# Changing a minibinder against a BFN domain-containing protein

Our target is a BFN domain-containing protein from Flavobacteriales.

Target sequence: MEWTQMYIKSLGNMSHNNYALLLKETDGARQLPIIIGELEAYTIQHGTLRLPTLVPLIHDVILDIMKANDMHIVQAQITNFREGIFYGQIICEKAGETFSFPIRVGDAMAIVIRSRIPLFVATSLIEKYGSLPKEPDTPEEKETYSNERTLPKNNLKRYLTGELEKLMNEAIEQEDYELAGEIQDELNRRKKI

Starting binder: MTKVEKLKEKVKEYLEEEGIDEEIVEIILEEIDRIYDVFKEMGIEEVNLINLIYFLMRYNKDLGIDKDIYYDIAEIAEEV

Folding the sequences together gives this model.
């Protein structure tokens, strides 16, 4: 089976508490959007933003248990697609032996975010279901992309709801009421499902 | 005519031949446009229409349409 290495590029809100998780090739231009639910998006956001919690999520506990037993995850794989569902596995190692465990794709992505392990997708899946990106902007615009993602008005749809709530509080604190109003409008749009 | 416009035309014809209610047909066509727009906003230049239909199937599972209808639509998308 041929593998293509990819990374988690972004989350897109689709409405009705559904999200599109966008994967992109590390050494190519192909992209693969995957539909995930709100709970899966939350676990990915939690791992990305390093939100303080009183209780760790199961993904954190699994990684801690593995560390305590000298076992580590080597990579995640998306292996199959059947009837609208992508299937995956995690590849683990202990004492030179390799183990594979089937896993939901959303949980695999939550682990990828936390462990920063490589993610592979079966090349046949990208060939059949993958897409090409828009022509990229100039290199300067690519370098400012993360700055625009911090507080760009026209990109609020790309933030998770919890992220928007934090940005709302910050905007109010800095007396940026125009931005606060736009964030509130986006939050209200999401509630009208 | 764009690929998504060709898809919608063929999907509409198929659904009408299957006797699907006109209101449900319009909902499906509107959802195709909406999913397409989300993919374009995410920066996808050439949207994969087969993948789009599987998003449609999972997003609209409450429409009461037989799953086989969505598989036929996916087959149409493959041919476009």
């Amino acid at each position: 089976m041929e593998w293509t290495q990819m990374y988690i590029k972004s989350l897109g809100n689709m409405s009705h508490n559904n999200y599109a998780l966008l994967l992109k090739e590390t050494d190519g231009a192909r992209q693969l959007p995957i539909i995930i639910g709100e709970l899966e998006a939350y676990t990915i956001q939690h791992g990305t933003l390093r939100l303080p919690t009183l209780v760790p999520l199961i993904h954190d506990v699994i990684l801690d248990i593995m560390k305590a037993n000298d076992m580590h995850i080597v990579q995640a794989q998306i292996t199959n697609f059947r009837e609208g569902i992508f299937y995956g596995q995690i590849i683990c190692e202990k004492a030179g032996e390799t183990f594979s465990f089937p896993i939901r794709v959303g949980d695999a992505m939550a682990i990828v975010i936390r462990s920063r392990i490589p993610l592979f997708v079966a090349t046949s899946l990208i060939e059949k279901y993958g897409s090409l990106p828009k022509e990229p902007d100039t290199p300067e615009e690519k370098e400012t992309y993360s700055n625009e993602r911090t507080l760009p008005k026209n990109n609020l749809k790309r933030y998770l709801t919890g992220e928007l709530e934090k940005l709302m509080n910050e905007a109010i604190e800095q007396e940026d009421y125009e931005l606060a109003g736009e964030i509130q409008d986006e939050l209200n749009r999401r509630k009208k499902i | 005519m764009t690929k998504v416009e060709k898809l919608k035309e063929k999907v509409k014809e198929y659904l009408e031949e299957e006797g699907i209610d006109e209101e449900i047909v319009e909902i499906i066509l509107e959802e195709i446009d909406r999913i397409y727009d989300v993919f374009k906003e995410m920066g996808i230049e050439e949207v994969n229409l087969i993948n789009l239909i599987y998003f449609l199937m999972r997003y609209n599972k409450d429409l009461g349409i037989d799953k086989d209808i969505y598989y036929d639509i996916a087959e149409i998308a493959e041919e476009v």

Every structure we discuss, and every gain or loss in binding, is a computational estimate rather than a measurement.

## Ile44Thr + Tyr54Phe + Phe55Lys

We begin with the binder's loop residue Ile44, which rests on target Leu22 and Pro33. On binder helix 3, Tyr54 meets target Phe81, Glu83, Gly84 and Tyr129, while Phe55 covers target Met14, Ala20 and Pro33 through Ile35.

For this variant, predicted binding strength shrinks sharply. No reliable pose emerges, plausibly because lysine brings a charge into a greasy patch, though any of the changes could contribute.

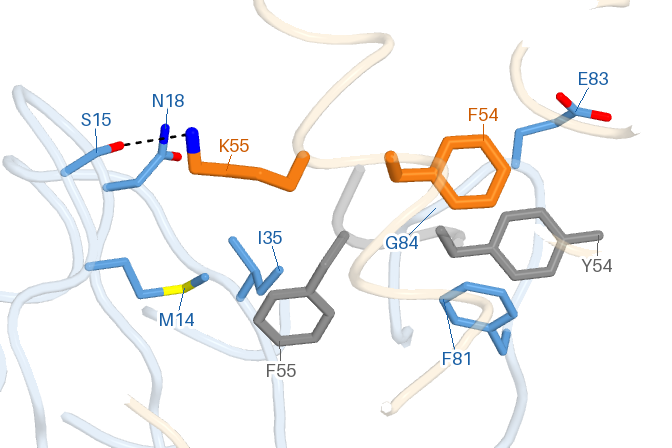
Phe55Lys and Tyr54Phe near target Met14, Ile35 and Phe81, with old side chains gray, new ones orange and target residues blue. Only one of the repeated predictions is pictured each time, with dashes for its possible hydrogen bonds; the text follows the consensus of the predictions, so the two can differ.

## Glu31Asp + Asn51Met + Tyr59Ile

Binder Glu31, on helix 2, has no steady partner. On helix 3, Asn51 hydrogen-bonds to the target's Pro33 backbone and touches its Tyr129, while Tyr59 meets target Asn18.

Carrying these changes, the modelled complex appears more stable than the start, and this becomes the current lead. Asp31 stays uninvolved, Met51 lies against target Phe86 and Tyr129, and Ile59 reaches target Met14, Asn18 and Ile35. The added nonpolar contact probably outweighs the lost hydrogen bonding.

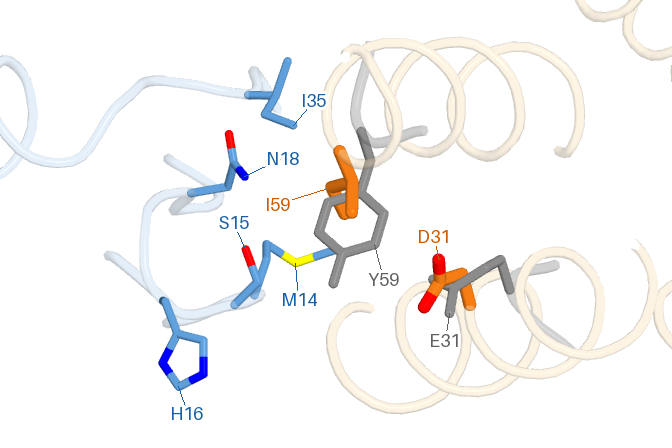
Tyr59Ile and Glu31Asp, with target Met14, Asn18 and Ile35.

## Met42Gln + Val47Glu + Met51Asp

Binder Met42, on helix 2, sits against target strand residues Leu11, Gly12, Ala20 and Leu22. In the loop, Val47 grazes target Ser131, and Met51 has the contacts we just saw.

The resulting complex is predicted to be far looser than with the current lead. It finds no convincing arrangement, perhaps because burying these polar groups means stripping away their water.

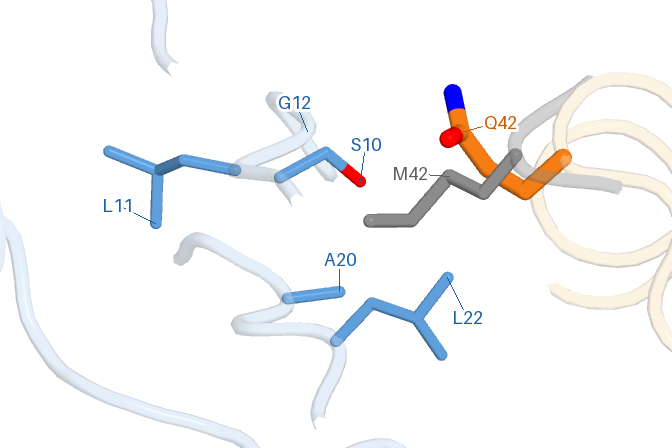
Met42Gln, overlaid on the earlier pose, with target Leu11, Ala20 and Leu22.

## Lys40Glu

Binder Lys40, on helix 2, makes no lasting target contact.

Judged against the current lead, Lys40Glu confers diminished predicted binding. Yet the glutamate forms a salt bridge with target Lys134. Meanwhile, binder Glu46 loses its backbone hydrogen bond to target Leu132 and Met42 leaves target Gly12, so the charge pair may not repay these shifts.

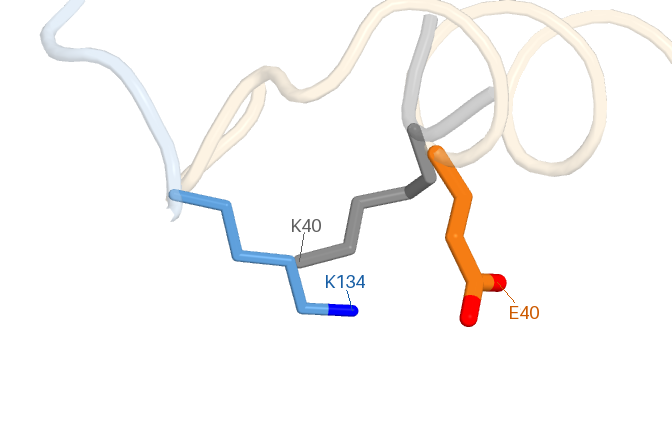
Lys40Glu with target Lys134.

## Asn48Glu + Phe55Val + Arg58Thr

In the binder's loop, Asn48 hydrogen-bonds with target Lys128 and Ser131 and touches Tyr129. Phe55 fills its greasy patch, and Arg58, also on helix 3, leans on target Ile35.

For this variant, computed binding strength falls steeply. Glu48 keeps only target Tyr129, Val55 reaches only target Met14 and Ile35, and Thr58 makes glancing contacts. Smaller helix side chains and lost loop hydrogen bonds likely both matter.

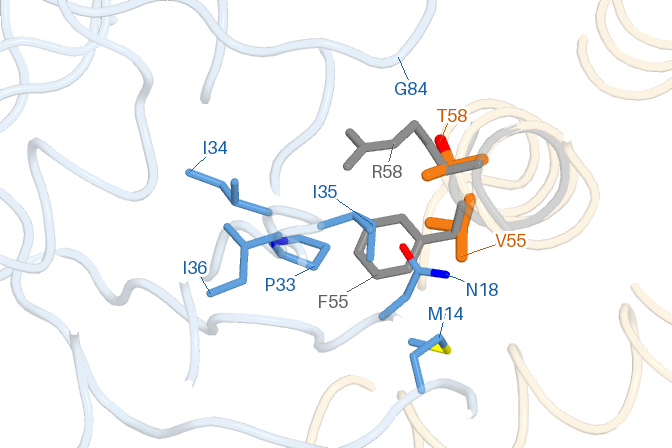
Phe55Val and Arg58Thr, with target Met14, Pro33 and Ile35.

## Ile44Gln

Here we change only binder Ile44, which covers target Leu22 and Pro33.

Carrying Ile44Gln, the modelled complex appears much less stable than the current lead. The binder cannot be placed with confidence. This isolated change suggests that an amide is a poor substitute for hydrocarbon against those nonpolar residues.

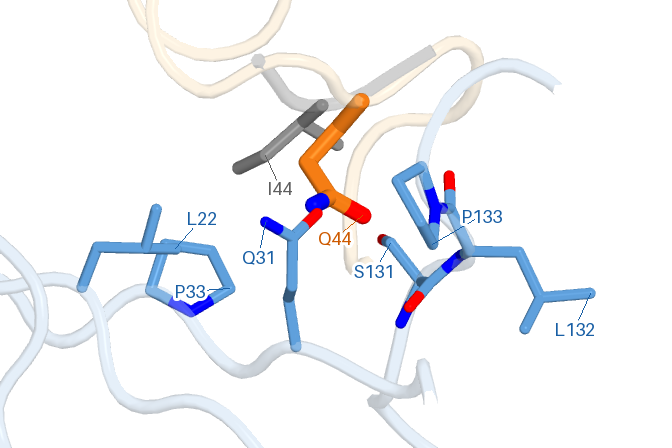
Ile44Gln, overlaid on the earlier pose, with target Leu22 and Pro33.

## Met42Gln + Glu45Asp + Asn48Ser

Binder Met42 rests on the target's strands, and Asn48 bonds to the target's Lys128 backbone. Between them, Glu45 pairs backbones with target Leu132 and touches Pro133 and Lys134.

The complex bearing these changes is expected to be far looser than with the current lead. Asp45 preserves the backbone pairing, but Gln42 and Ser48 only skim the target, making them the likelier causes.

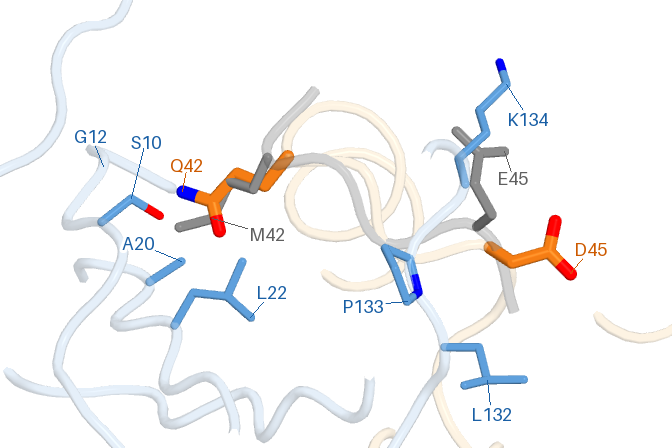
Met42Gln and Glu45Asp, with target Leu22, Leu132 and Lys134.

## Ile35Glu + Val38Ile + Phe55Met

The binder's Ile35 and Val38, on helix 2, both touch target Met14, as does Phe55.

Judged against the current lead, this trio confers weaker predicted binding. Glu35 hydrogen-bonds to target Ser15, and Ile38 retains its partner. Met55 gives up target Ala20, Pro33 and Ile34, suggesting that a flexible chain cannot cover what the broad ring does.

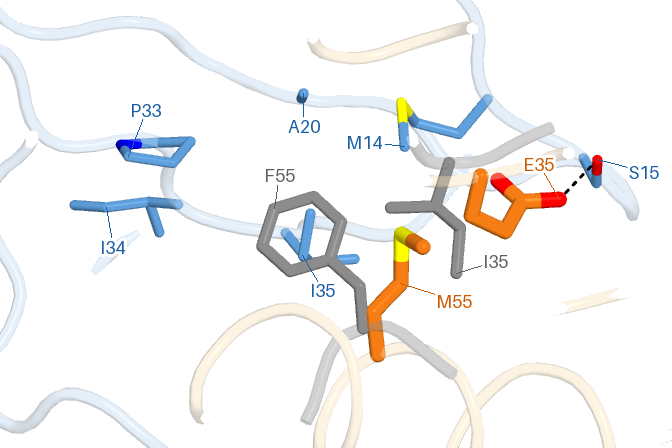
Phe55Met and Ile35Glu, with target Met14, Ser15 and Pro33.

## Glu30Asp + Asn48Ser + Arg58Ser

Binder Glu30, on helix 2, lacks a steady contact. Asn48 engages target Lys128, Tyr129 and Ser131, and Arg58 meets target Ile35.

For this variant, predicted binding strength drops greatly. Ser58 still touches target Ile35, but neither Asp30 nor Ser48 holds a partner. Serine may be too short to replace asparagine in the loop.

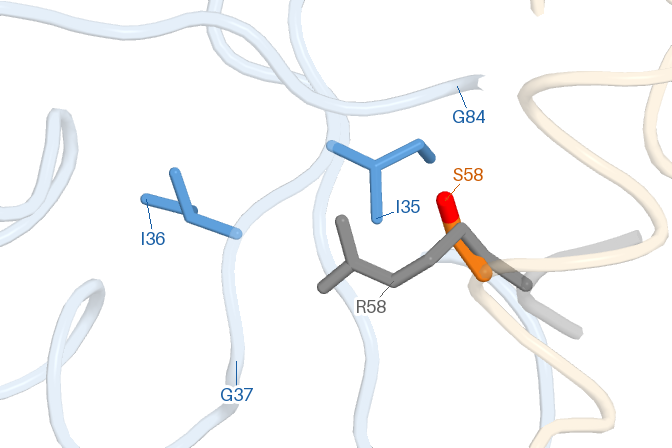
Arg58Ser with target Ile35, Ile36 and Gly84.

## Arg34Asn + Lys40Glu + Tyr54Phe

On binder helix 2, Arg34 brushes target Met14 and Ser15, while Lys40 is unengaged. Tyr54 contacts target Phe81, Glu83 and Gly84.

Carrying these changes, the modelled complex appears more stable than the current lead, so we keep all three. Asn34 grazes target Ser15, binder Glu40 touches target Lys134, and Phe54 retains target Phe81 and Glu83. Binder Phe39 also gains target Ala20 and Ile35. Since Lys40Glu alone was unfavorable, the benefit probably depends on one or both other changes. Removing the hydroxyl may let the helices settle differently.

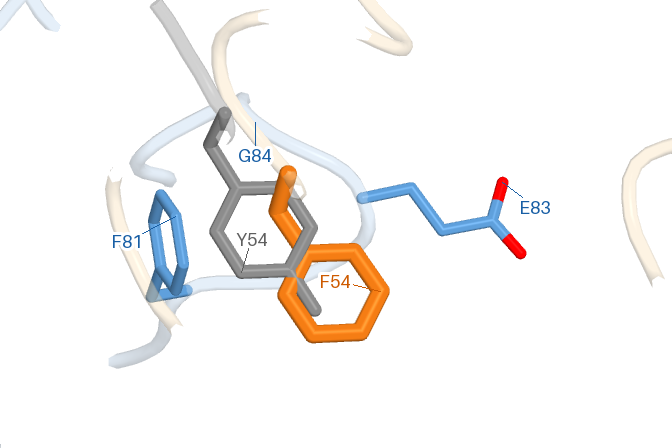
Tyr54Phe with target Phe81, Glu83 and Gly84.

## Asn34Arg + Phe54Tyr + Arg58Ser

This trial reverts binder Asn34, near target Ser15, and Phe54, on target Phe81 and Glu83. It also replaces Arg58, which now hydrogen-bonds to the target's Ile35 backbone and forms a salt bridge with target Glu40.

The complex is predicted to be much looser than with the current lead. Arg34 and Tyr54 both gain hydrogen bonds to the target's backbone, but Ser58 merely touches target Ile35. Losing the reach and charge of Arg58 is a likely cost.

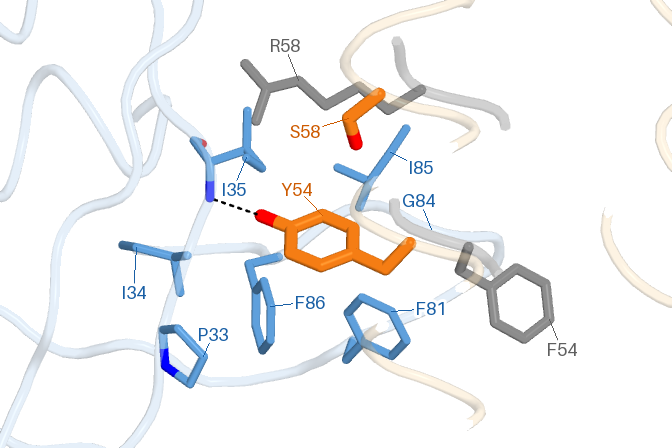
Phe54Tyr and Arg58Ser, with target Ile35, Phe81 and Gly84.

## Gly43Gln + Ile44Gln + Phe54Thr

In the binder's loop, Gly43 pairs backbones with target Lys134, and Ile44 meets target Leu22, Gln31 and Ser131. Phe54 lies on target Phe81 and Glu83.

Judged against the current lead, these changes confer greatly diminished predicted binding. No dependable pose results. Ile44Gln was damaging alone and may suffice here, so we learn little about the other two.

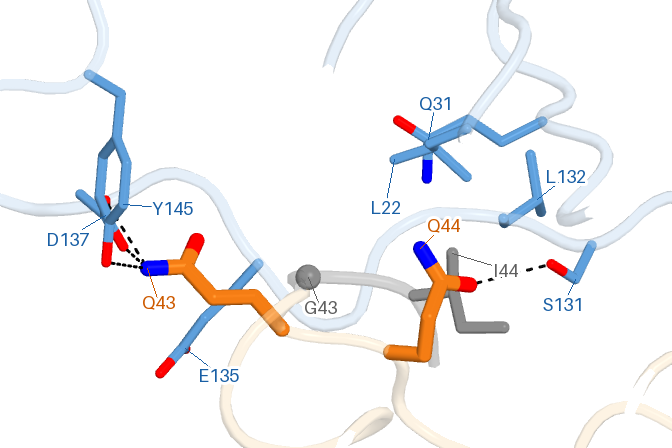
Ile44Gln and Gly43Gln, with target Leu22, Gln31 and Ser131.

## Val47Ile

Binder Val47, in the loop, only just reaches target Pro33 and Ser131.

For the Val47Ile variant, predicted binding strength grows, and it becomes the current lead. Isoleucine sits against target Pro33, so its extra carbon probably closes a small nonpolar gap.

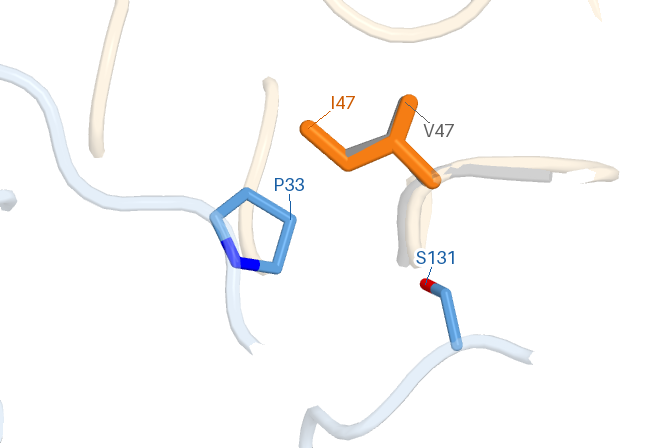
Val47Ile with target Pro33 and Ser131.

## Phe39Ile + Arg58His + Lys67His

Binder Phe39, on helix 2, covers target Ala20, Pro33 and Ile35. Arg58 pairs with target Glu40, and Lys67, on helix 4, with target Glu83.

Carrying these changes, the computed complex appears far less stable than the current lead. Ile39 and His67 lose steady contact, while His58 hydrogen-bonds to target Asn18 and touches its Ile35. Histidine is shorter and mostly neutral, so the missing salt bridges likely compound the missing phenyl ring.

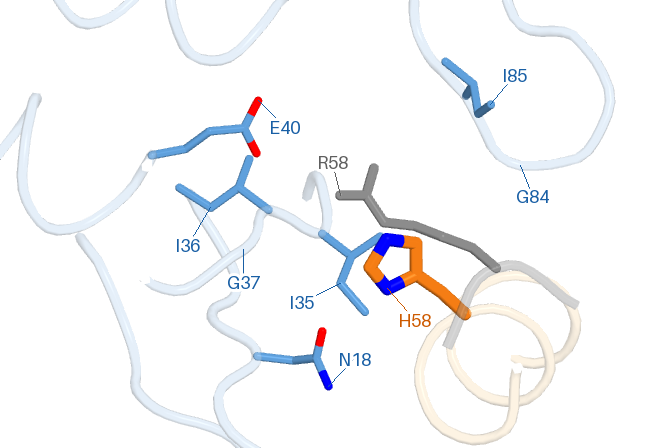
Arg58His with target Asn18, Ile35 and Glu40.

## Ile44Leu + Asn48Val + Ile59Asn

Binder Ile44 adjoins target Leu22, Asn48 bonds to the target's Lys128 backbone, and Ile59 touches target Asn18 and Ile35.

The complex is expected to be far looser than with the current lead. Valine's side chain cannot donate that hydrogen bond, but without a trustworthy pose we cannot assign the cause.

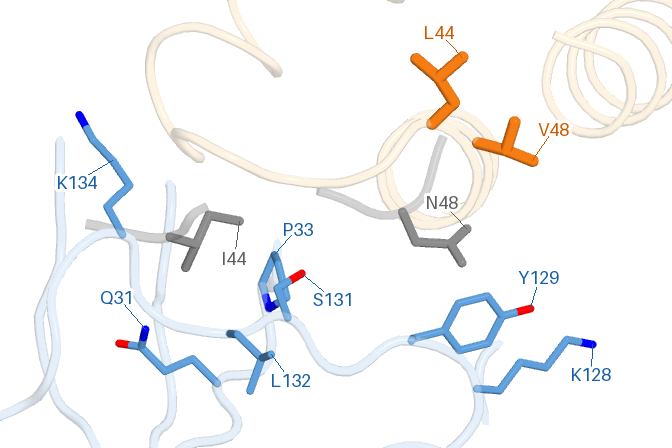
Ile44Leu and Asn48Val, overlaid on the earlier pose, with target Gln31, Lys128 and Tyr129.

## Phe39Val + Glu45Tyr + Ile59His

Binder Phe39 and Ile59 share target Ile35, while Glu45 lies along target Leu132 and Lys134.

Judged against the current lead, these changes confer much weaker predicted binding. The binder's placement is uncertain, though poorer nonpolar coverage of the target's strands is a plausible reason.

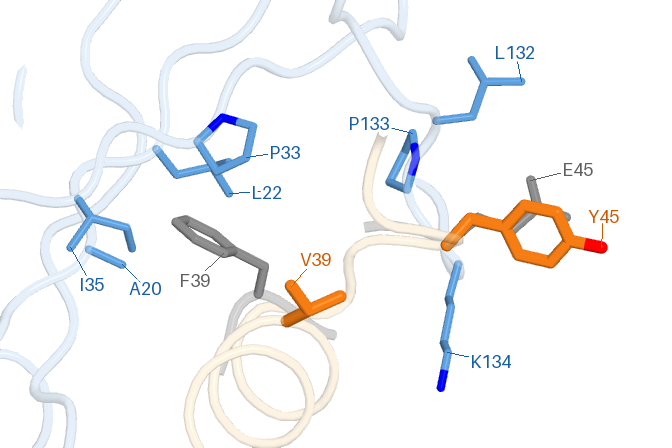
Glu45Tyr and Phe39Val, with target Pro33, Ile35 and Lys134.

## Glu31Asp + Arg34Asn + Lys40Glu + Val47Ile + Asn51Met + Tyr54Phe + Tyr59Ile

These retained changes give our best design, predicted to bind far better than the start, with a confidently modelled interface.

Final binder: MTKVEKLKEKVKEYLEEEGIDEEIVEIILEDIDNIYDVFEEMGIEEINLIMLIFFLMRINKDLGIDKDIYYDIAEIAEEV

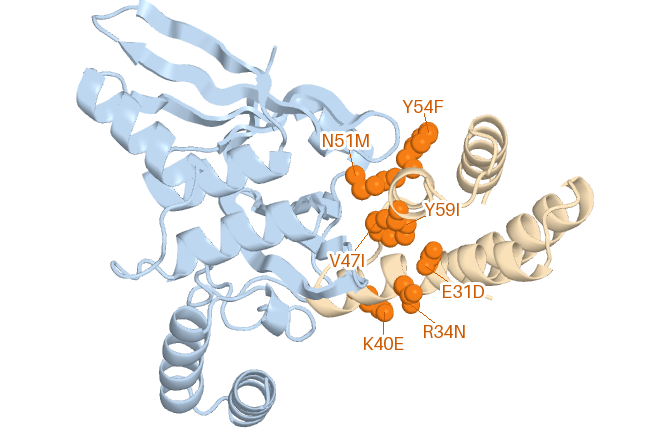
The final complex, with the target pale blue, the binder pale orange and changed side chains as orange spheres.

So what does this target want? The predictions favor nonpolar coverage of its strands: aromatic rings at binder positions 39, 54 and 55, methionine at 42 and 51, and isoleucine at 44, 47 and 59. Of these, only 44 and 47 are tested individually.

Around that core, they favor a binder loop that pairs backbones with target Leu132 and Lys134, Asn48 bonding to target Lys128, and long positive side chains at 58 and 67 facing target Glu40 and Glu83. They argue against putting polar groups in the core, shrinking its rings, shortening Arg58, or assuming that a new salt bridge will help by itself.